# Side-chain swaps in a minibinder against a LexA repressor DNA-binding domain-containing protein

The starting design is a 72-residue, three-helix minibinder that lays its third helix across a LexA repressor DNA-binding domain-containing protein from a Deltaproteobacteria bacterium. All structures and binding effects described here are computed, not measured.

Target: MKGSESTELKVLPPLTKRQAECLTYLFDYFSERRYYPTQREITRQMNLKTNSAATFLEPLYRKGYLKKEPGRSRNINLTTSALEKLRLMGKIKKG

Starting design: SLDELFKLFSKMKKEELESLKEMFSKYYRRYEEAARNGDEVAKRNLEYVSSTYENIMTLIIIAIMDAEEAQQ

This is the structural model for those sequences.
Amino acid sequence: MKGSESTELKVLPPLTKRQAECLTYLFDYFSERRYYPTQREITRQMNLKTNSAATFLEPLYRKGYLKKEPGRSRNINLTTSALEKLRLMGKIKKG
Amino acid sequence: SLDELFKLFSKMKKEELESLKEMFSKYYRRYEEAARNGDEVAKRNLEYVSSTYENIMTLIIIAIMDAEEAQQ
């Protein structure tokens, strides 16, 4: 077996301002509660109409910031690449 | 539970958390590579563990961020 496997912290495509706000909300929510918000909560946080959370979730999945479990009910998970990007790009605030 | 895991991680030093993060990341990448190479057991297992893995990694990274903040 080749021992030099590439570390695959993927370079993720950039987000729009609103997409980044949604990602930050998901991270903060999980950081506090240990589970992710419902679609209804996301819709309300982003000031969107009912059932429109997919407007932000789909691009986040497509761009590699979120992962979901095929064959299971919707299960939002931030990817390791998204977490490292949030950590490095100043998502961390001193106070 | 995830809360119990986070309490454990919160007691660990940053260096220990970084090592744990690296170990879990390497373990998960081996599953991903096996699945990419057509290993059907790896594909099935990956779907079962991926959510748990990402939640655990999230908690480890949060604990690292907390440790970094406390050092200021």
């Amino acid at each position: 077996m080749k021992g030099s496997e590439s570390t695959e912290l993927k370079v993720l495509p950039p987000l729009t301002k609103r997409q980044a706000e949604c990602l930050t909300y998901l991270f903060d929510y999980f950081s506090e509660r240990r589970y992710y918000p419902t679609q209804r909560e996301i819709t309300r946080q982003m000031n969107l109409k009912t059932n429109s959370a997919a407007t932000f979730l789909e691009p986040l999945y497509r761009k590699g910031y979120l992962k979901k479990e095929p064959g299971r009910s919707r299960n939002i998970n931030l990817t390791t690449s998204a977490l490292e990007k949030l950590r490095l790009m100043g998502k961390i605030k001193k106070g | 539970s995830l809360d119990e895991l986070f309490k454990l991680f919160s007691k660990m030093k940053k260096e220990e958390l970084e090592s744990l993060k690296e170990m879990f990341s390497k373990y998960y990448r081996r599953y991903e590579e096996a699945a990419r190479n057509g290993d059907e057991v790896a594909k099935r297992n990956l779907e079962y563990v991926s959510s748990t893995y990402e939640n655990i990694m999230t908690l480890i990274i949060i604990a690292i961020m907390d440790a970094e903040e406390a050092q200021q």

On helix 3, binder Thr58, Leu59, Ile61, Ile62 and Met65 cover a hydrophobic patch formed by target Phe27, Phe30 and Leu83. Helix 1 meets target Arg34, and helix 2 reaches target Glu84 and Arg87. Each step alters the parent sequence, the best design so far. Swapped residues always belong to the binder, and their contact partners to the target.

## 1. Ile62→Tyr

Ile62, on helix 3, rests against Phe27 and Ser31. Once tyrosine replaces it, the binder is predicted to bind more loosely. Tyr62 adds contacts with Phe30 and Leu83 and a hydrogen bond to the Phe27 backbone, but the binder shifts and loses polar contacts elsewhere. The ring is probably too bulky.

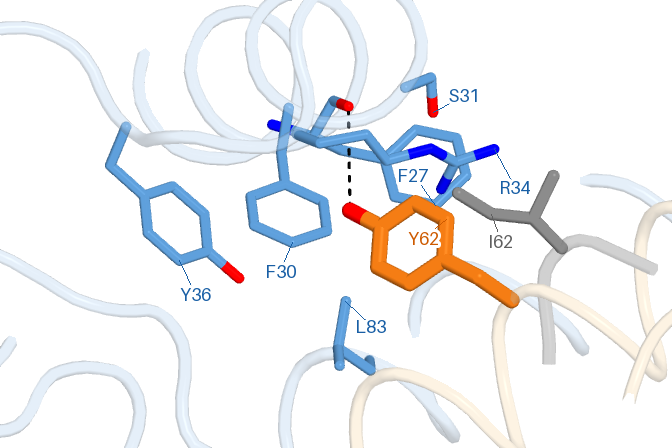
Ile62→Tyr, with the old side chain gray, the new one orange, and target residues including Phe27, Phe30 and Leu83 blue. The close-ups each come from a single predicted structure, whose polar contacts are dashed; the description keeps to bonds found in a majority of the models.

## 2. Glu22→Asn and Glu69→Lys

Glu22, on helix 2, has no stable partner, and binder Glu69, on helix 3, grazes Lys93 and Lys94. As a result of these swaps, predicted affinity increases, and both are kept. Neither new residue holds a contact, though binder Glu54 gains a hydrogen bond to target Thr80. The contacts offer no clear explanation.

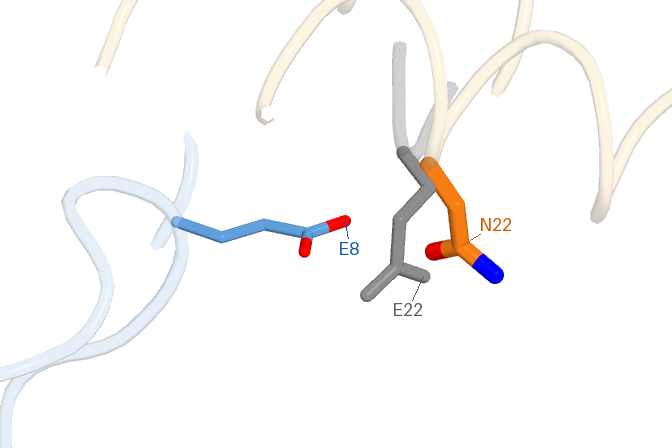
Glu22→Asn near target Glu8.

## 3. Glu54→Tyr, Asn55→Tyr and Glu68→Ser

Along helix 3, Glu54 bonds with Lys67 and Thr80, Asn55 touches Phe30, and Glu68 forms salt bridges with Arg87 and Lys91. The prediction classes this mutant as affinity-reducing. Tyr54 lies against Lys67, Asn77 and Thr79, Tyr55 stays on Phe30, and Ser68 has no partner. The lost salt bridges may be responsible, but no swap is isolated.

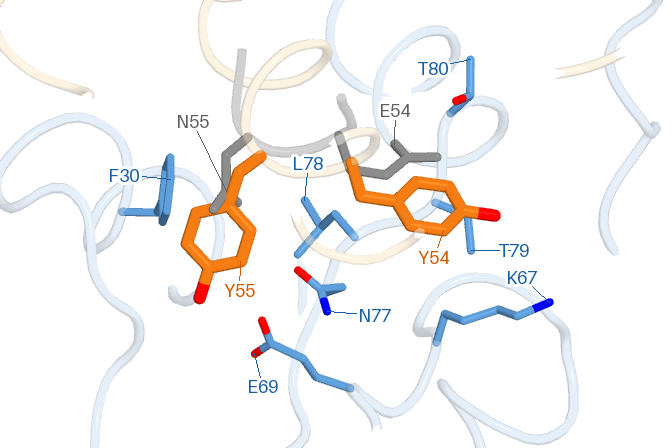
Glu54→Tyr and Asn55→Tyr near target Phe30, Lys67 and Asn77.

## 4. Glu68→Met

Here Glu68, the partner of Arg87 and Lys91, changes alone. In silico, the swap should lower affinity sharply. No reliable bound arrangement emerges, suggesting that a neutral chain cannot replace a carboxylate beside these basic residues.

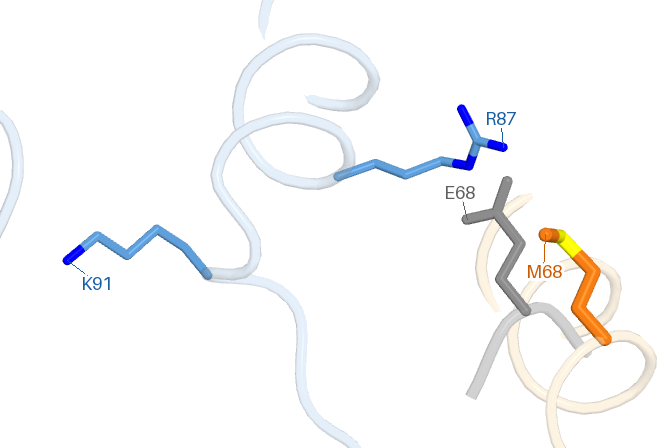
Glu68→Met with target Arg87 and Lys91.

## 5. Ile62→Val

Ile62 contacts Phe27 and Ser31, and valine is one carbon smaller. With this swap in place, the modelled binder holds more loosely. Val62 reaches only Phe27, and binder Glu54 and Ile61 lose contacts with target Thr80 and Glu84, respectively. Together with step 1, this suggests a site closely matched to isoleucine's size.

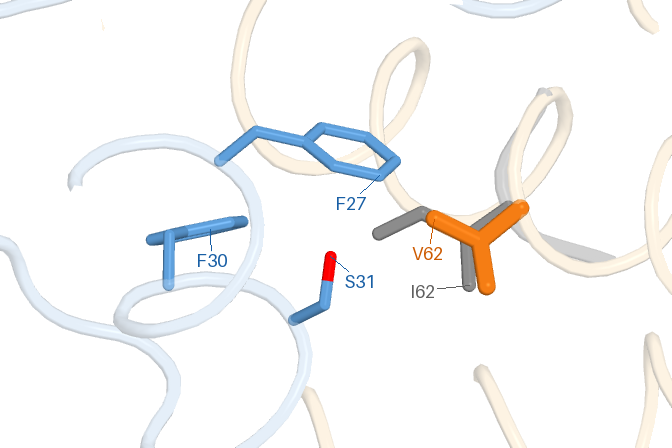
Ile62→Val with target Phe27, Phe30 and Ser31.

## 6. Asp3→Gly

Asp3, on helix 1, forms a salt bridge with Arg34. As a result of the swap, computed affinity decreases. Gly3 makes no lasting contact, so the missing charge pair is the likely cost, although glycine may also loosen the helix.

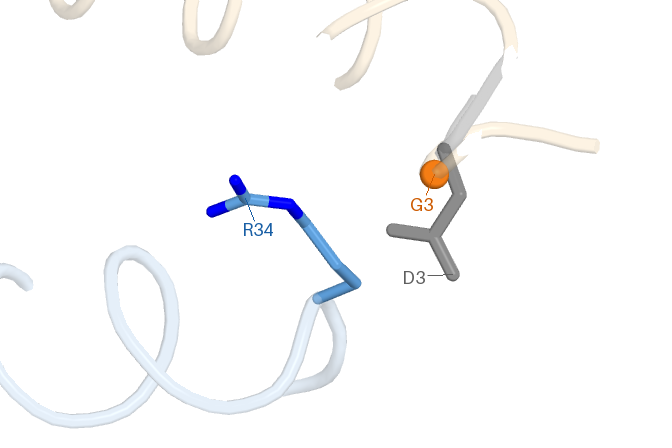
Asp3→Gly beside target Arg34.

## 7. Arg29→Tyr

Arg29, on helix 2, hydrogen-bonds to Ser4. The mutant is predicted to be roughly affinity-neutral, and the parent sequence stands. Tyr29 finds no regular partner, which suggests that this bond near the target's N-terminus contributes little.

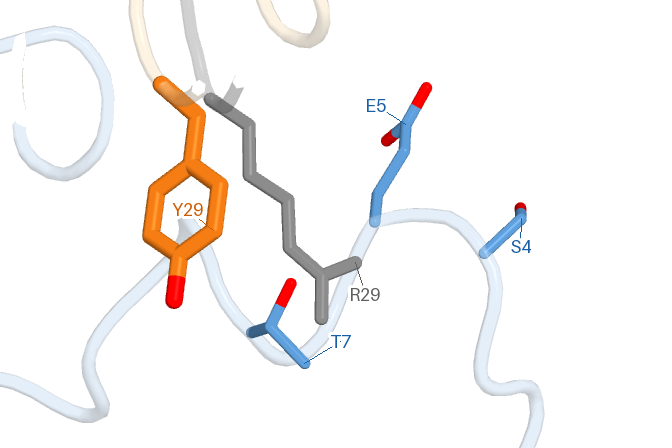
Arg29→Tyr near target Ser4, Glu5 and Thr7.

## 8. Ile61→Lys

Ile61, on helix 3, sits against Leu83, Glu84 and Arg87. In silico, lysine here should greatly lower affinity. The binder can no longer be placed with confidence, plausibly because a positive charge is costly against Leu83 and beside Arg87.

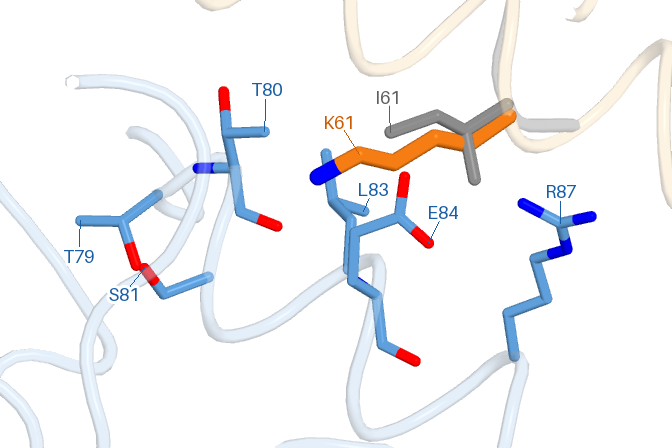
Ile61→Lys laid onto the parent's pose, near target Leu83, Glu84 and Arg87.

## 9. Phe6→Asp

Phe6, on helix 1, leans on Arg34. Once aspartate takes its place, binding is expected to loosen. Asp6 forms a salt bridge with Arg34, but binder Asp3 loses its own. The design apparently trades one bridge for another while giving up an aromatic contact.

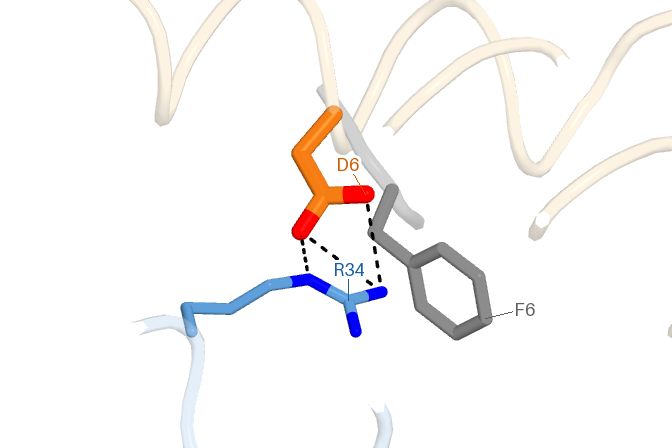
Phe6→Asp beside target Arg34.

## 10. Ile61→Phe

Ile61, lying against Leu83, Glu84 and Arg87, now becomes aromatic. As a result, predicted affinity increases, and the swap joins the parent sequence. Phe61 keeps those partners and adds Thr80, to which binder Glu54 loses its hydrogen bonds. Binder Thr58 also gains contact with target Phe27, and binder Ile64 with target Arg87. Unlike lysine, a broad nonpolar ring probably covers this surface without burying a charge.

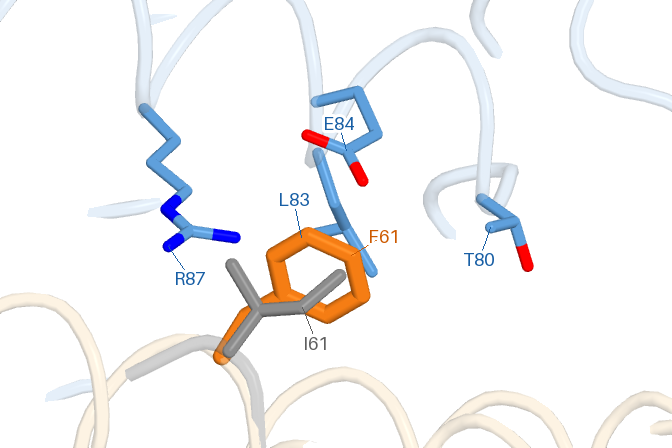
Ile61→Phe with target Thr80, Leu83, Glu84 and Arg87.

## 11. Glu54→Gly

Glu54 now forms a salt bridge with Lys67 and touches Asn77. The prediction classes the mutant as affinity-enhancing, and it is carried forward. Gly54 only brushes Asn77, and a backbone hydrogen bond between binder Ser51 and target Glu69 disappears. These losses do not explain the gain; perhaps glutamate crowds the interface or is costly to strip of water.

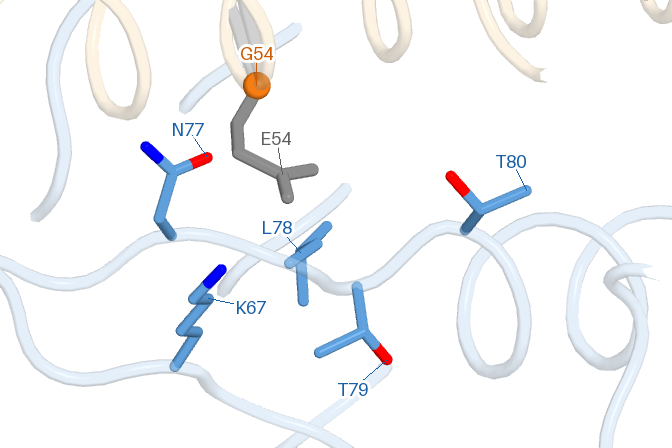
Glu54→Gly near target Lys67, Asn77 and Thr80.

## 12. Phe6→His, Glu47→Pro and Glu68→Leu

Phe6 rests on Arg34, Glu47 on helix 3 grazes Pro70, and Glu68 pairs with Arg87 and Lys91. In silico, the combination should lower affinity substantially. His6 stays on Arg34, Pro47 skims the loop around Pro70, and Leu68 scarcely reaches Lys91. Losing the salt bridges fits step 4, though proline may also distort the helix.

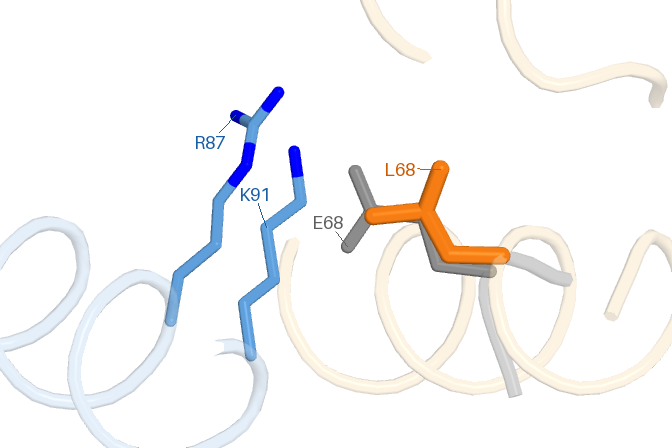
Glu68→Leu with target Arg87 and Lys91.

## 13. Tyr28→Val, Ser50→Asn and Met57→Ile

Tyr28, on helix 2, lightly touches Lys67. On helix 3, Ser50 hydrogen-bonds to target Glu69, and Met57 brushes Thr80 and Leu83. Once these swaps are made, the binder is predicted to bind more tightly, and all three are kept. Asn50 lies against and hydrogen-bonds to both Lys67 and Glu69, while Val28 and Ile57 remain marginal. Binder Ile62 gains target Phe30, and binder Glu47 meets target Glu69 despite their like charges. The amide of Asn50, both donor and acceptor, plausibly helps, but is not tested alone.

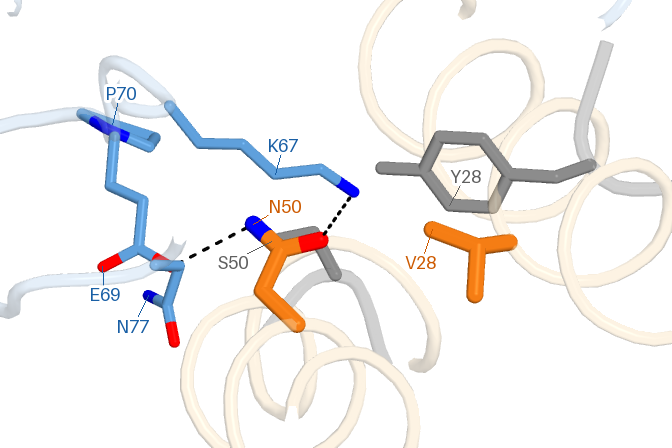
Ser50→Asn and Tyr28→Val near target Lys67 and Glu69.

## 14. Val28→Glu and Glu68→Tyr

Val28 just reaches Lys67, while Glu68 bridges Arg87 and Lys91. As a result of the two swaps, computed affinity falls steeply. Neither new residue keeps a partner, the binder shifts, and its Glu32 loses a salt bridge to target Lys67. Removing Glu68 is again a likely contributor.

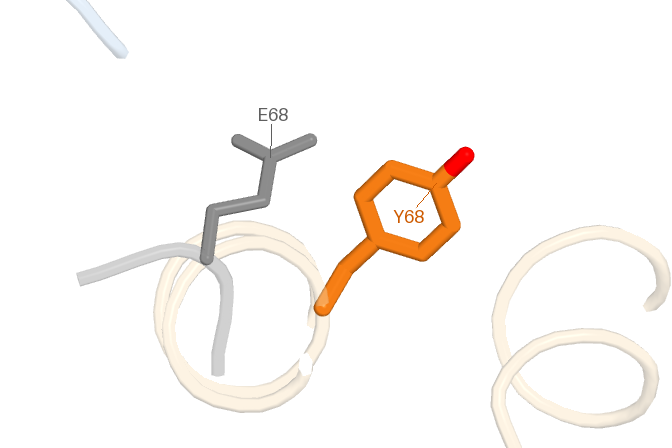
Glu68→Tyr, with the old binder laid onto the new pose and no target residue near enough to draw.

## 15. Thr58→Arg

Thr58, midway along helix 3, nestles among Phe27, Phe30 and Leu83. The mutant is predicted to be strongly affinity-reducing. Arg58 leaves Phe27 and hydrogen-bonds to Tyr36, Asn77 and the Leu78 backbone, while binder Glu47 loses its contacts with target Glu69 and Ser73. The new bonds probably cannot repay the cost of placing a long, charged chain in a hydrophobic site.

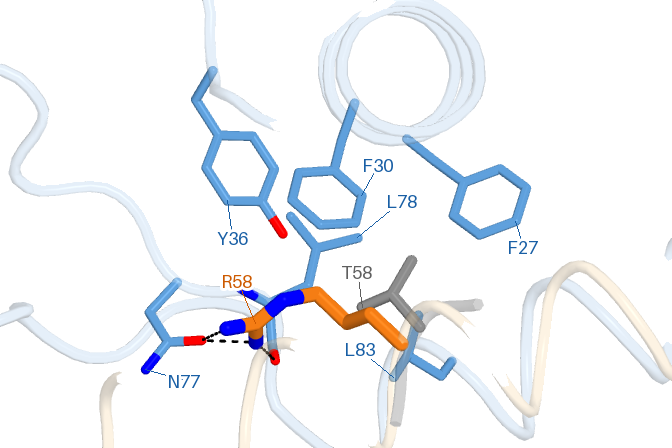
Thr58→Arg among target Phe27, Phe30, Tyr36, Asn77 and Leu83.

## 16. Asn22→Arg, Leu59→Phe and Phe61→Lys

Asn22 grazes Thr7, Leu59 on helix 3 contacts Phe30 and Arg34, and Phe61 covers Thr80, Leu83, Glu84 and Arg87. In silico, these swaps should lower affinity severely. No dependable complex emerges. Lysine at position 61 does the same alone in step 8, so it may suffice here, leaving the other swaps unresolved.

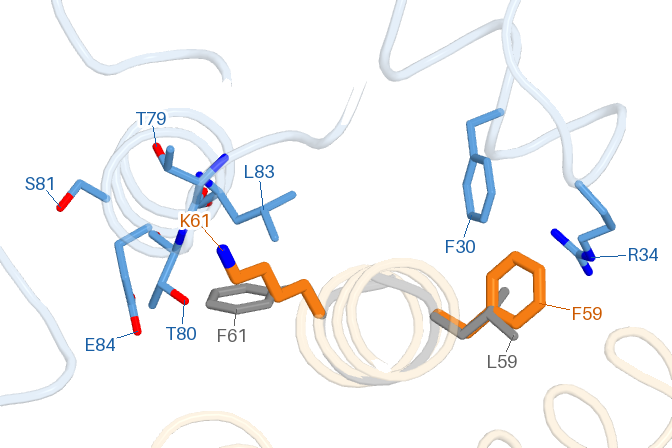
Phe61→Lys and Leu59→Phe laid onto the parent's pose, near target Phe30, Arg34 and Leu83.

## 17. Glu18→Ile

Glu18, on helix 2, forms a salt bridge with Arg87. With isoleucine in its place, the binder is expected to bind about as before, and the parent sequence is retained. Ile18 hardly reaches Arg87, so this bridge seems dispensable, perhaps because binder Glu68 already pairs with that arginine.

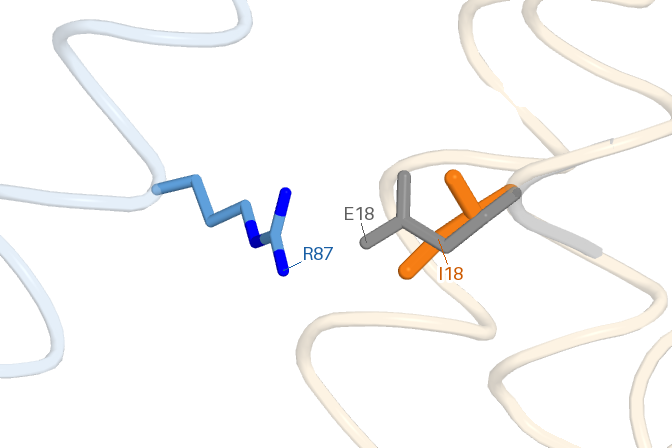
Glu18→Ile beside target Arg87.

## The final design and what the target favors

The best design carries Glu22→Asn, Tyr28→Val, Ser50→Asn, Glu54→Gly, Met57→Ile, Ile61→Phe and Glu69→Lys. Its interface is confidently modelled, and it is predicted to bind far better than the starting design.

Final design: SLDELFKLFSKMKKEELESLKNMFSKYVRRYEEAARNGDEVAKRNLEYVNSTYGNIITLIFIAIMDAEKAQQ

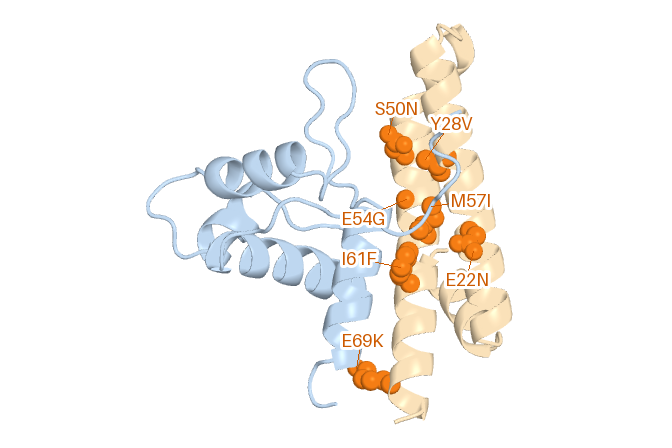
The final complex, with the target pale blue, the binder pale orange, and side chains that differ from the start as orange spheres.

The predictions favor a helix that covers target Phe27, Phe30 and Leu83 with closely fitted, uncharged side chains: compact threonine at binder position 58, phenylalanine at 61 and isoleucine at 62. Around this core, they favor binder Glu68 against target Arg87 and Lys91, and binder Asp3 and Phe6 against target Arg34. Glycine is preferred to glutamate at binder position 54, and asparagine at 50 may suit target Lys67 and Glu69. Binder positions 18 and 29 appear tolerant.

The predictions argue against long, positive side chains at 58 or 61, a larger or smaller residue at 62, an acid in place of the ring at 6, and removal of the acid at 3 or, especially, at 68.